The target is a bacterial DUF2442 domain-containing protein.

Target sequence: MEFLPSVIRAEYRGGYRLHLTFNDNSQGTVDFARWFNGPIFEPLKDQGYFRRFFLEGGTVSWPNGADIAPETLYEHATSGQPA

Starting antibody Fv, numbered sequentially along each chain: VH: DVQLQESGPSLVKPSQTLSLTCSVTGDSITNKMWSWIRKFPGNRLEYMGYVNYEGDSGYNPSLKSRISITRDTSKNQYYLDLNSVTTEDTATYYCANEKYPYWGQGTLVTVSA VL: DIVLTQSPATLSVTPGNSVSLSCRASQSVYRSLHWYQQKSHESPRLLIKFASIPASGIPSRFSGSGSGTDFTLSINSVETEDFGMYFCQQIHPELDTFGGGTKLEIK

Folding the sequences together gives this model.
């Protein structure tokens, strides 16, 4: 059985961090600065623009078309949590 | 289908506050970012500002001291308040979703004594 | 602010001919630029998103190209319903801005 993570809520936590809730109700805070490479992500280095995020396609997206795969966000949001 | 409808007065006197409502049907306003845009006589478009999915607002610096954009998620509406209007604020006002082809019909607001 | 300069301001064309409309940005917006059509007494209609991606339901005669600072909207074989105003819009970290528009009119 294959689980397909989907972001159902995102909350700004300062800097480039969002607290994400997934469709299985797991949660975690992710620092997006690690992905700010390449032209599509360069505008997100402006924190004002970073805060213009929204949810689309089960993941976090920005008006310029930037997004991160939901599976990638799930991995980072849950990997540091105590068992 | 998503629909946006602007409502409010068509005539406002100078120095008063212009207040407009955007009613959204077919989607929740908490899912996306919503904006106000106006078109002046002569076809110039101006982006006025937005309310984001968390309810925070950002504004065009040229309007910053006079503008407020807010929302009411229980009514699925968002609002424009523009203070201290002059005849130069005469325009057609649109509510819009920034990323999709969802624009309201527009409402002409005339500022005249 | 990022200034978008559209040219020409007015373009007269005989139906059946093809045209290109220009939008130039004062600094790079990568591919974060949209094209709209607006006919008299109508709301803007999204034609091309992110420089080159057609919006849903847009006729294939409309296409977009460019990146960075120089963008082009092309209309192959202009039809009578295509006359009206065309605007570009940039989505950038500061403030979204619009070009001044190009009026496409019958020759």

All structures and changes in binding described here are computed predictions, not laboratory measurements.

Compared with the starting antibody, the design carrying heavy-chain Asn52Ser shows a gain in predicted affinity. Asn52, in CDR-H2, hydrogen-bonds to the backbone of target Arg51, whereas the shorter serine only grazes that residue. Heavy-chain Glu54 also loses its salt bridge to the same arginine. These losses do not explain the gain, but the design becomes the incumbent, the best so far and the basis for the next change.

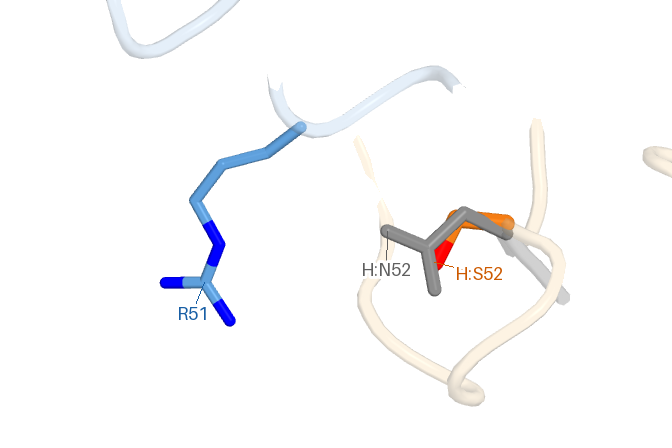
Heavy-chain Asn52Ser beside target Arg51, with the old side chain in gray, the new in orange and the target in blue. Throughout, dashed lines are the polar contacts of just the one model drawn; the text follows the consensus of the predictions, so the two can differ.

For the heavy-chain Lys99Arg design, the computed strength of binding grows. Both side chains at this CDR-H3 position rest against target Phe54 and Glu56 and form a salt bridge with the latter. Arginine adds a hydrogen bond to the backbone of target Trp62, and heavy-chain Tyr100 now meets target Glu56. The guanidinium group probably helps by offering more hydrogen-bond donors with the same charge. Arg99 is kept.

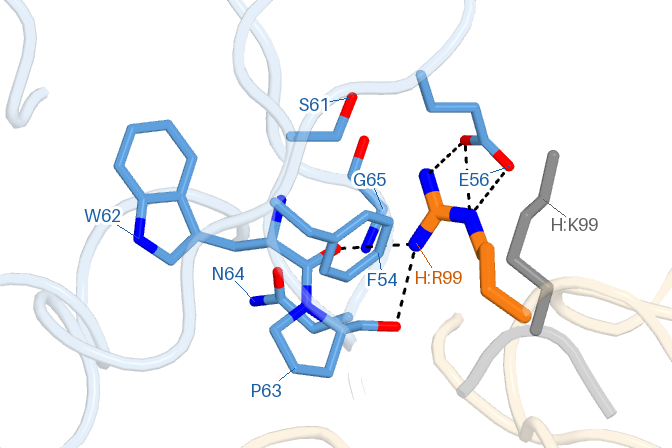
Heavy-chain Lys99Arg with target Phe54, Glu56 and Ser61 through Gly65.

With heavy-chain Arg99Leu, the modelled association with the target deteriorates sharply. The antibody can no longer be placed reliably, so its new contacts are unknown. Leucine can supply neither the salt bridge to target Glu56 nor the side-chain hydrogen bond to target Trp62, a plausible cause of the decline. Arg99 stays.

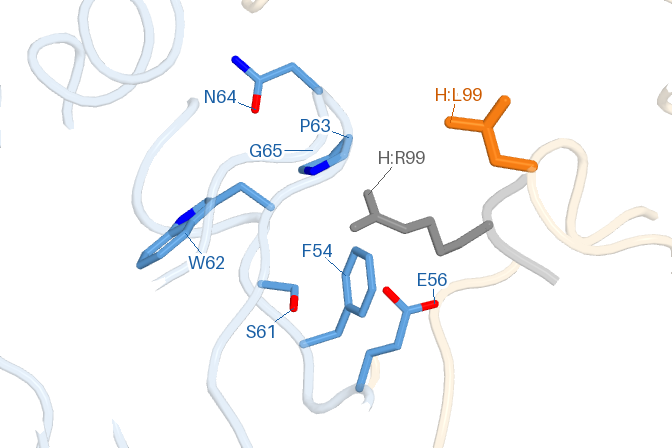
Heavy-chain Arg99Leu laid onto the earlier pose, with target Phe54, Glu56 and Ser61 through Gly65.

Swap in heavy-chain Pro101Gly + light-chain Ser32Ala + light-chain Ile91Ser, and the antibody is predicted to end up a much weaker binder. Heavy-chain position 101 has no lasting target contact in either form. Light-chain Ala32 still touches target Asn64 but loses the hydrogen bond to its backbone. Light-chain Ser91 gains a hydrogen bond to the backbone of target Pro63 while giving up contacts with target Tyr49 and Asn64. Heavy-chain Arg99 also loses its salt bridge, its hydrogen bond and its packing against target Phe54. No single change can be blamed from this design, and the incumbent stands.

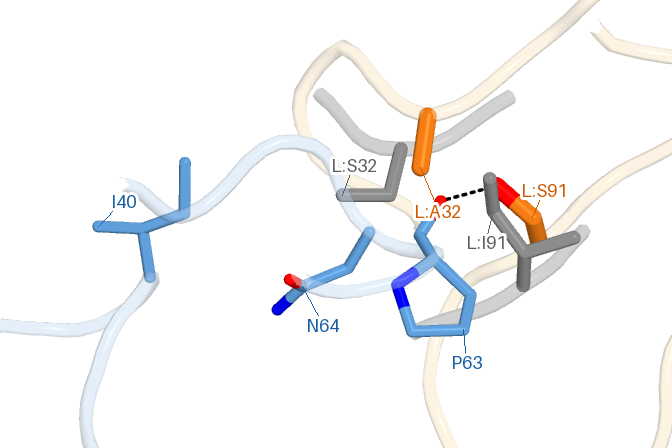
Light-chain Ile91Ser + Ser32Ala with target Ile40, Pro63 and Asn64.

In a word, the prediction for light-chain Ile91Ser + His92Tyr + Pro93Ser is better. In CDR-L3, Ser91 trades isoleucine's packing against target Asn64 for hydrogen bonds to the backbones of target Pro63 and Asn64. Where His92 lay against target Ile40 and Pro43, Tyr92 lies against Pro39 and Pro43 and hydrogen-bonds to the Pro39 backbone. Ser93 settles against target Pro43, which the proline only brushed, while heavy-chain Met33 leaves target Pro63. Aromatic rings pack well on prolines, and hydroxyls suit exposed backbone, which may explain the joint gain. All three changes are carried forward.

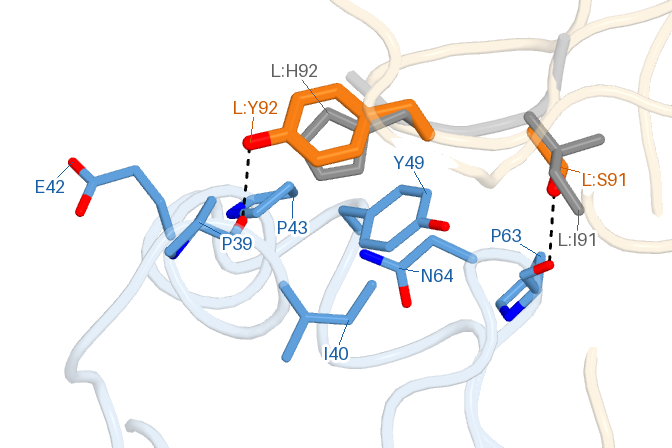
Light-chain His92Tyr + Ile91Ser with target Pro39, Ile40, Glu42, Pro43, Tyr49, Pro63 and Asn64.

Relative to the incumbent, the design carrying heavy-chain Tyr100Asn gains predicted affinity. By this stage Tyr100, in CDR-H3, has no persistent contact with the target, and asparagine makes none either. The contacts therefore offer no explanation, but Asn100 is adopted.

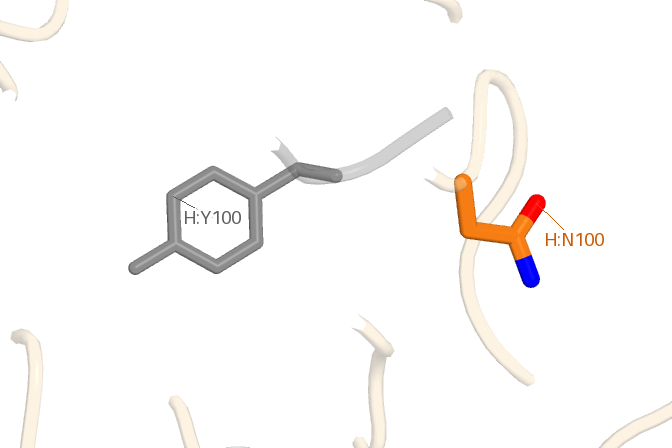
Heavy-chain Tyr100Asn, with the old binder laid onto the new pose and no target residue near enough to draw.

For the heavy-chain Asp56Glu design, the computed strength of binding stays about level. Asp56, in CDR-H2, forms a salt bridge with target Arg51, whereas the longer glutamate scarcely meets it. The bridge may contribute little, as is common for ion pairs exposed to water. The incumbent keeps Asp56.

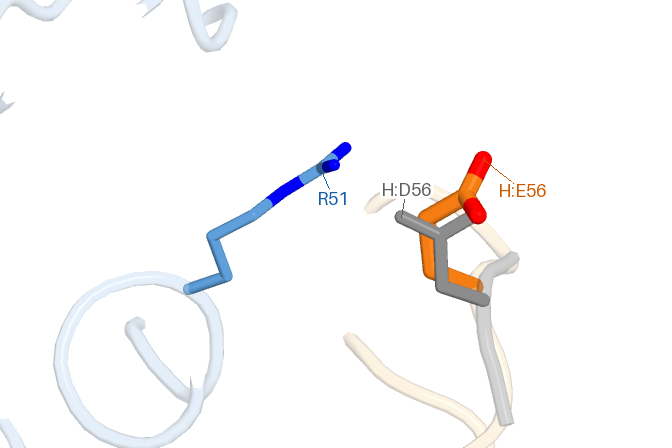
Heavy-chain Asp56Glu with target Arg51.

With heavy-chain Tyr50Ser + heavy-chain Glu54Asp + light-chain Tyr92Ser, the modelled association worsens greatly. Heavy-chain Ser50 no longer reaches target Arg52. Heavy-chain Asp54 gains a salt bridge to target Arg51 but gives up packing against target Glu11, Tyr12 and Phe53 and a hydrogen bond to the Tyr12 backbone. Light-chain Ser92 loses target Pro39 and only skims Pro43 and Tyr49, while light-chain Tyr30 and Ser93 lose packing too. Shortening three side chains probably removes more than one ion pair can repay. None is kept.

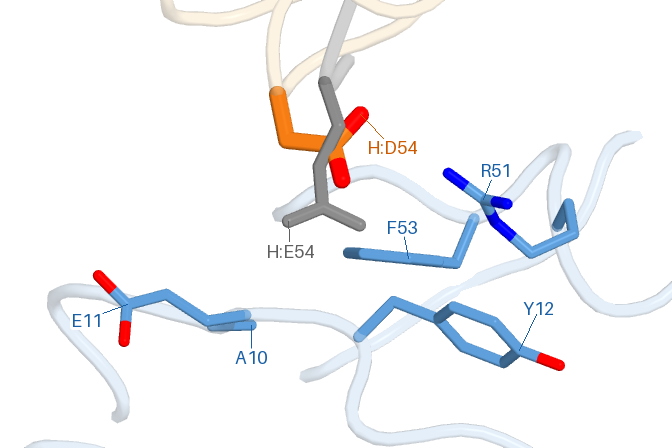
Heavy-chain Glu54Asp with target Ala10, Glu11, Tyr12, Arg51 and Phe53.

Introduce light-chain Ser32Ala alone, and the expected result is a weaker binder. This CDR-L1 residue still packs against target Asn64, but without its hydroxyl it loses the hydrogen bond to that backbone. A new hydrogen bond between heavy-chain Tyr47 and target Arg52 apparently does not compensate. The hydroxyl thus seems useful, and its removal may also have hurt the earlier triple design containing it. Ser32 remains.

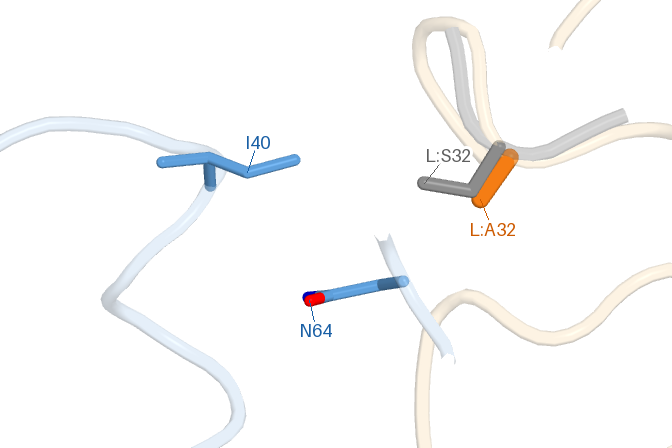
Light-chain Ser32Ala with target Ile40 and Asn64.

The computed verdict on heavy-chain Glu98Tyr is, in a word, worse. Glu98, in CDR-H3, forms a salt bridge with target Arg52 and touches target Phe54 and Pro63. Tyrosine replaces the bridge with a hydrogen bond and loses the Phe54 contact. Heavy-chain Tyr53 and light-chain Tyr92 and Ser93 also lose packing, suggesting that the bulky ring disturbs the fit of both chains. Glu98 is retained.

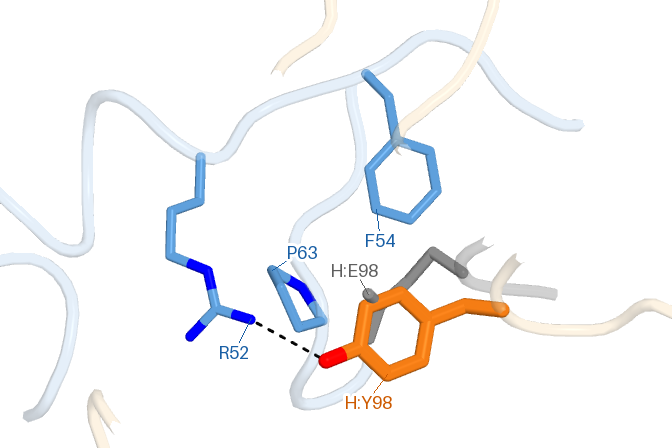
Heavy-chain Glu98Tyr with target Arg52, Phe54 and Pro63.

Against the incumbent, the design carrying heavy-chain Ser52Gln + light-chain Tyr30Leu + light-chain Phe50Tyr shows a loss of predicted affinity. Heavy-chain Gln52, like serine, only grazes target Arg51. Light-chain Leu30 preserves contact with target Pro39 and Ile40, and light-chain Tyr50 stays on target Asn64 and Gly65 while adding a hydrogen bond to the Pro63 backbone. The cost may lie elsewhere, since heavy-chain Tyr53 parts from target Phe54 and light-chain Tyr92 from target Pro39. The responsible change cannot be identified, and all three are dropped.

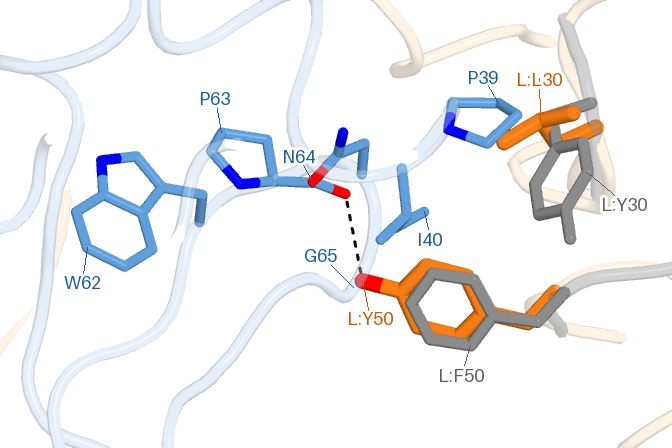
Light-chain Phe50Tyr + Tyr30Leu with target Pro39, Ile40 and Trp62 through Gly65.

For the heavy-chain Met33Glu design, the computed strength of binding shrinks drastically. Met33, in CDR-H1, lies against target Arg52, so an acid might seem a natural replacement. Yet no dependable structure of the complex emerges, leaving no contacts from which to explain the loss. The incumbent is unchanged.

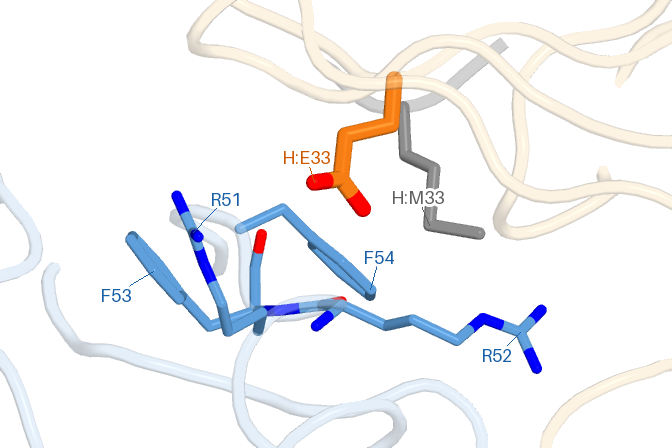
Heavy-chain Met33Glu laid onto the earlier pose, with target Arg51 through Phe54.

With heavy-chain Met33Glu + Glu54Ile + Pro101Gly, the modelled association improves. Glu33 now forms a salt bridge with target Arg52, while heavy-chain Glu98 loses its own. Ile54 keeps the packing against target Tyr12 and Phe53, exchanges target Glu11 for Arg51, and gives up the hydrogen bond to the Tyr12 backbone. Heavy-chain Tyr53 releases target Ala10, and Gly101, like proline, has no stable target contact.

The same Glu33 that was predicted to be so damaging alone thus depends on its companions. Removing the acid at heavy-chain position 54 may offset the added charge, or glycine may let CDR-H3 adjust, but this design cannot separate those possibilities. All three changes enter the incumbent.

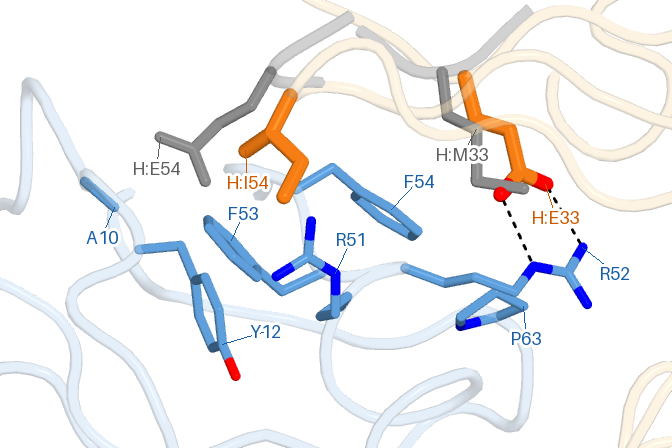
Heavy-chain Glu54Ile + Met33Glu with target Ala10, Tyr12, Arg51 through Phe54, and Pro63.

Swap in heavy-chain Tyr50Phe + heavy-chain Asp56Gly + light-chain Phe50Leu, and the design is expected to bind much like the incumbent. Heavy-chain Phe50 still rests on target Arg52, suggesting that the ring matters more than the hydroxyl. Heavy-chain Gly56 gives up the salt bridge to target Arg51, which again looks dispensable. Light-chain Leu50 keeps contact with target Gly65 but not Asn64, and light-chain Glu94 loses a backbone hydrogen bond to target Arg52. The changes are tolerated together but are not adopted.

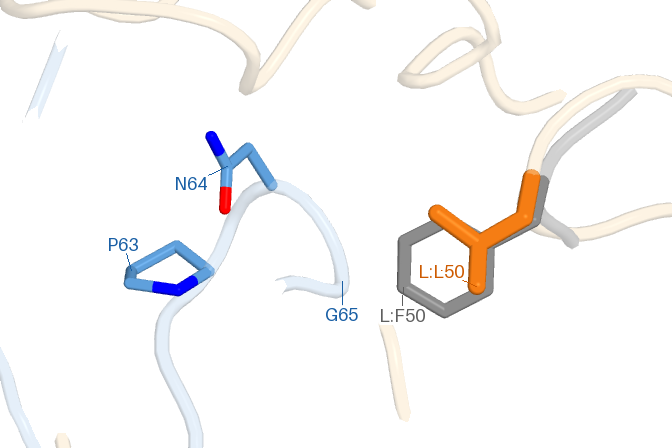
Light-chain Phe50Leu with target Pro63, Asn64 and Gly65.

Summed up in a word, the predicted effect of light-chain Tyr92His is neutral. Histidine loses both contacts with target Pro39 and the backbone hydrogen bond to target Asn64, but still packs against target Pro43 and bonds through its backbone to target Tyr49. Either ring seems sufficient here, which cautions against crediting tyrosine alone for the earlier CDR-L3 gain. Tyr92 stays.

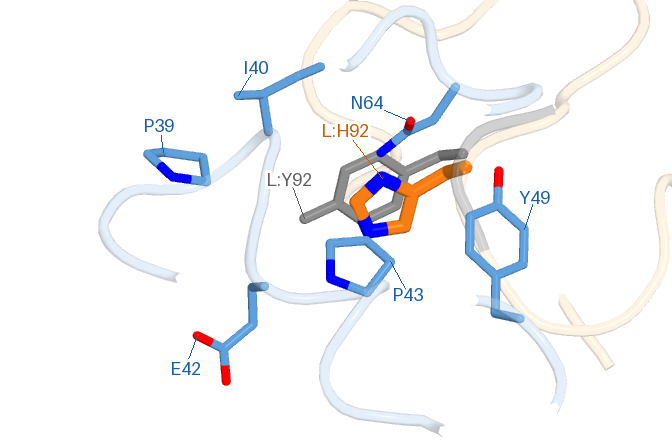
Light-chain Tyr92His with target Pro39, Ile40, Glu42, Pro43, Tyr49 and Asn64.

The best design overall carries heavy-chain Met33Glu + Asn52Ser + Glu54Ile + Lys99Arg + Tyr100Asn + Pro101Gly and light-chain Ile91Ser + His92Tyr + Pro93Ser. It is predicted to bind far better than the starting antibody, with a confidently modelled interface.

Final sequence: VH: DVQLQESGPSLVKPSQTLSLTCSVTGDSITNKEWSWIRKFPGNRLEYMGYVSYIGDSGYNPSLKSRISITRDTSKNQYYLDLNSVTTEDTATYYCANERNGYWGQGTLVTVSA VL: DIVLTQSPATLSVTPGNSVSLSCRASQSVYRSLHWYQQKSHESPRLLIKFASIPASGIPSRFSGSGSGTDFTLSINSVETEDFGMYFCQQSYSELDTFGGGTKLEIK

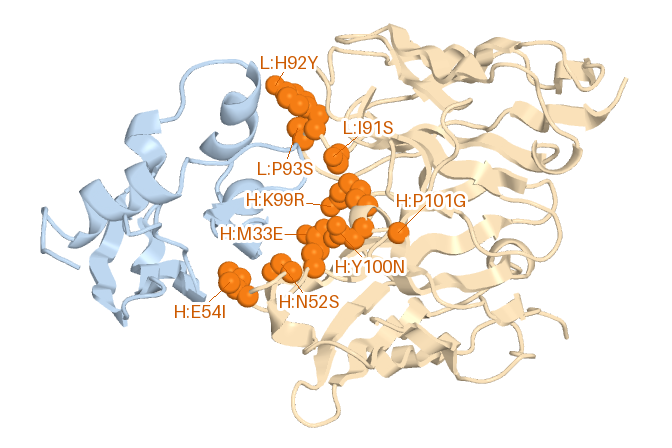
The whole final complex, with the target in pale blue, the binder in pale orange and side chains that differ from the start as orange spheres.

The predictions favor a binder that surrounds target Arg52 with acids and an aromatic ring, here heavy-chain Glu33, light-chain Asp96 and heavy-chain Tyr50. Salt bridges to target Arg51 appear less important. The nearby target surface of Tyr12, Phe53, Phe54 and Leu55 accepts aromatic and aliphatic packing from heavy-chain Tyr53 and Ile54. Arginine is preferred at heavy-chain position 99, although it is not among the steady contacts of the final model.

On the light chain, the favored design uses serines at positions 32 and 91 to hydrogen-bond to the target backbone at Pro63 and Asn64, a hydrophobic residue at 50 to cover target Gly65, and rings at 30 and 92, assisted by Ser93, to meet target Pro39 and Pro43.

The predictions discourage leucine at heavy-chain position 99, tyrosine at heavy-chain position 98, removal of the light-chain Ser32 hydroxyl, and trimming both heavy-chain Tyr50 and light-chain Tyr92 to serine alongside heavy-chain Glu54Asp. They also disfavor heavy-chain Glu33 on its own, while favoring it in the company of Ile54 and Gly101.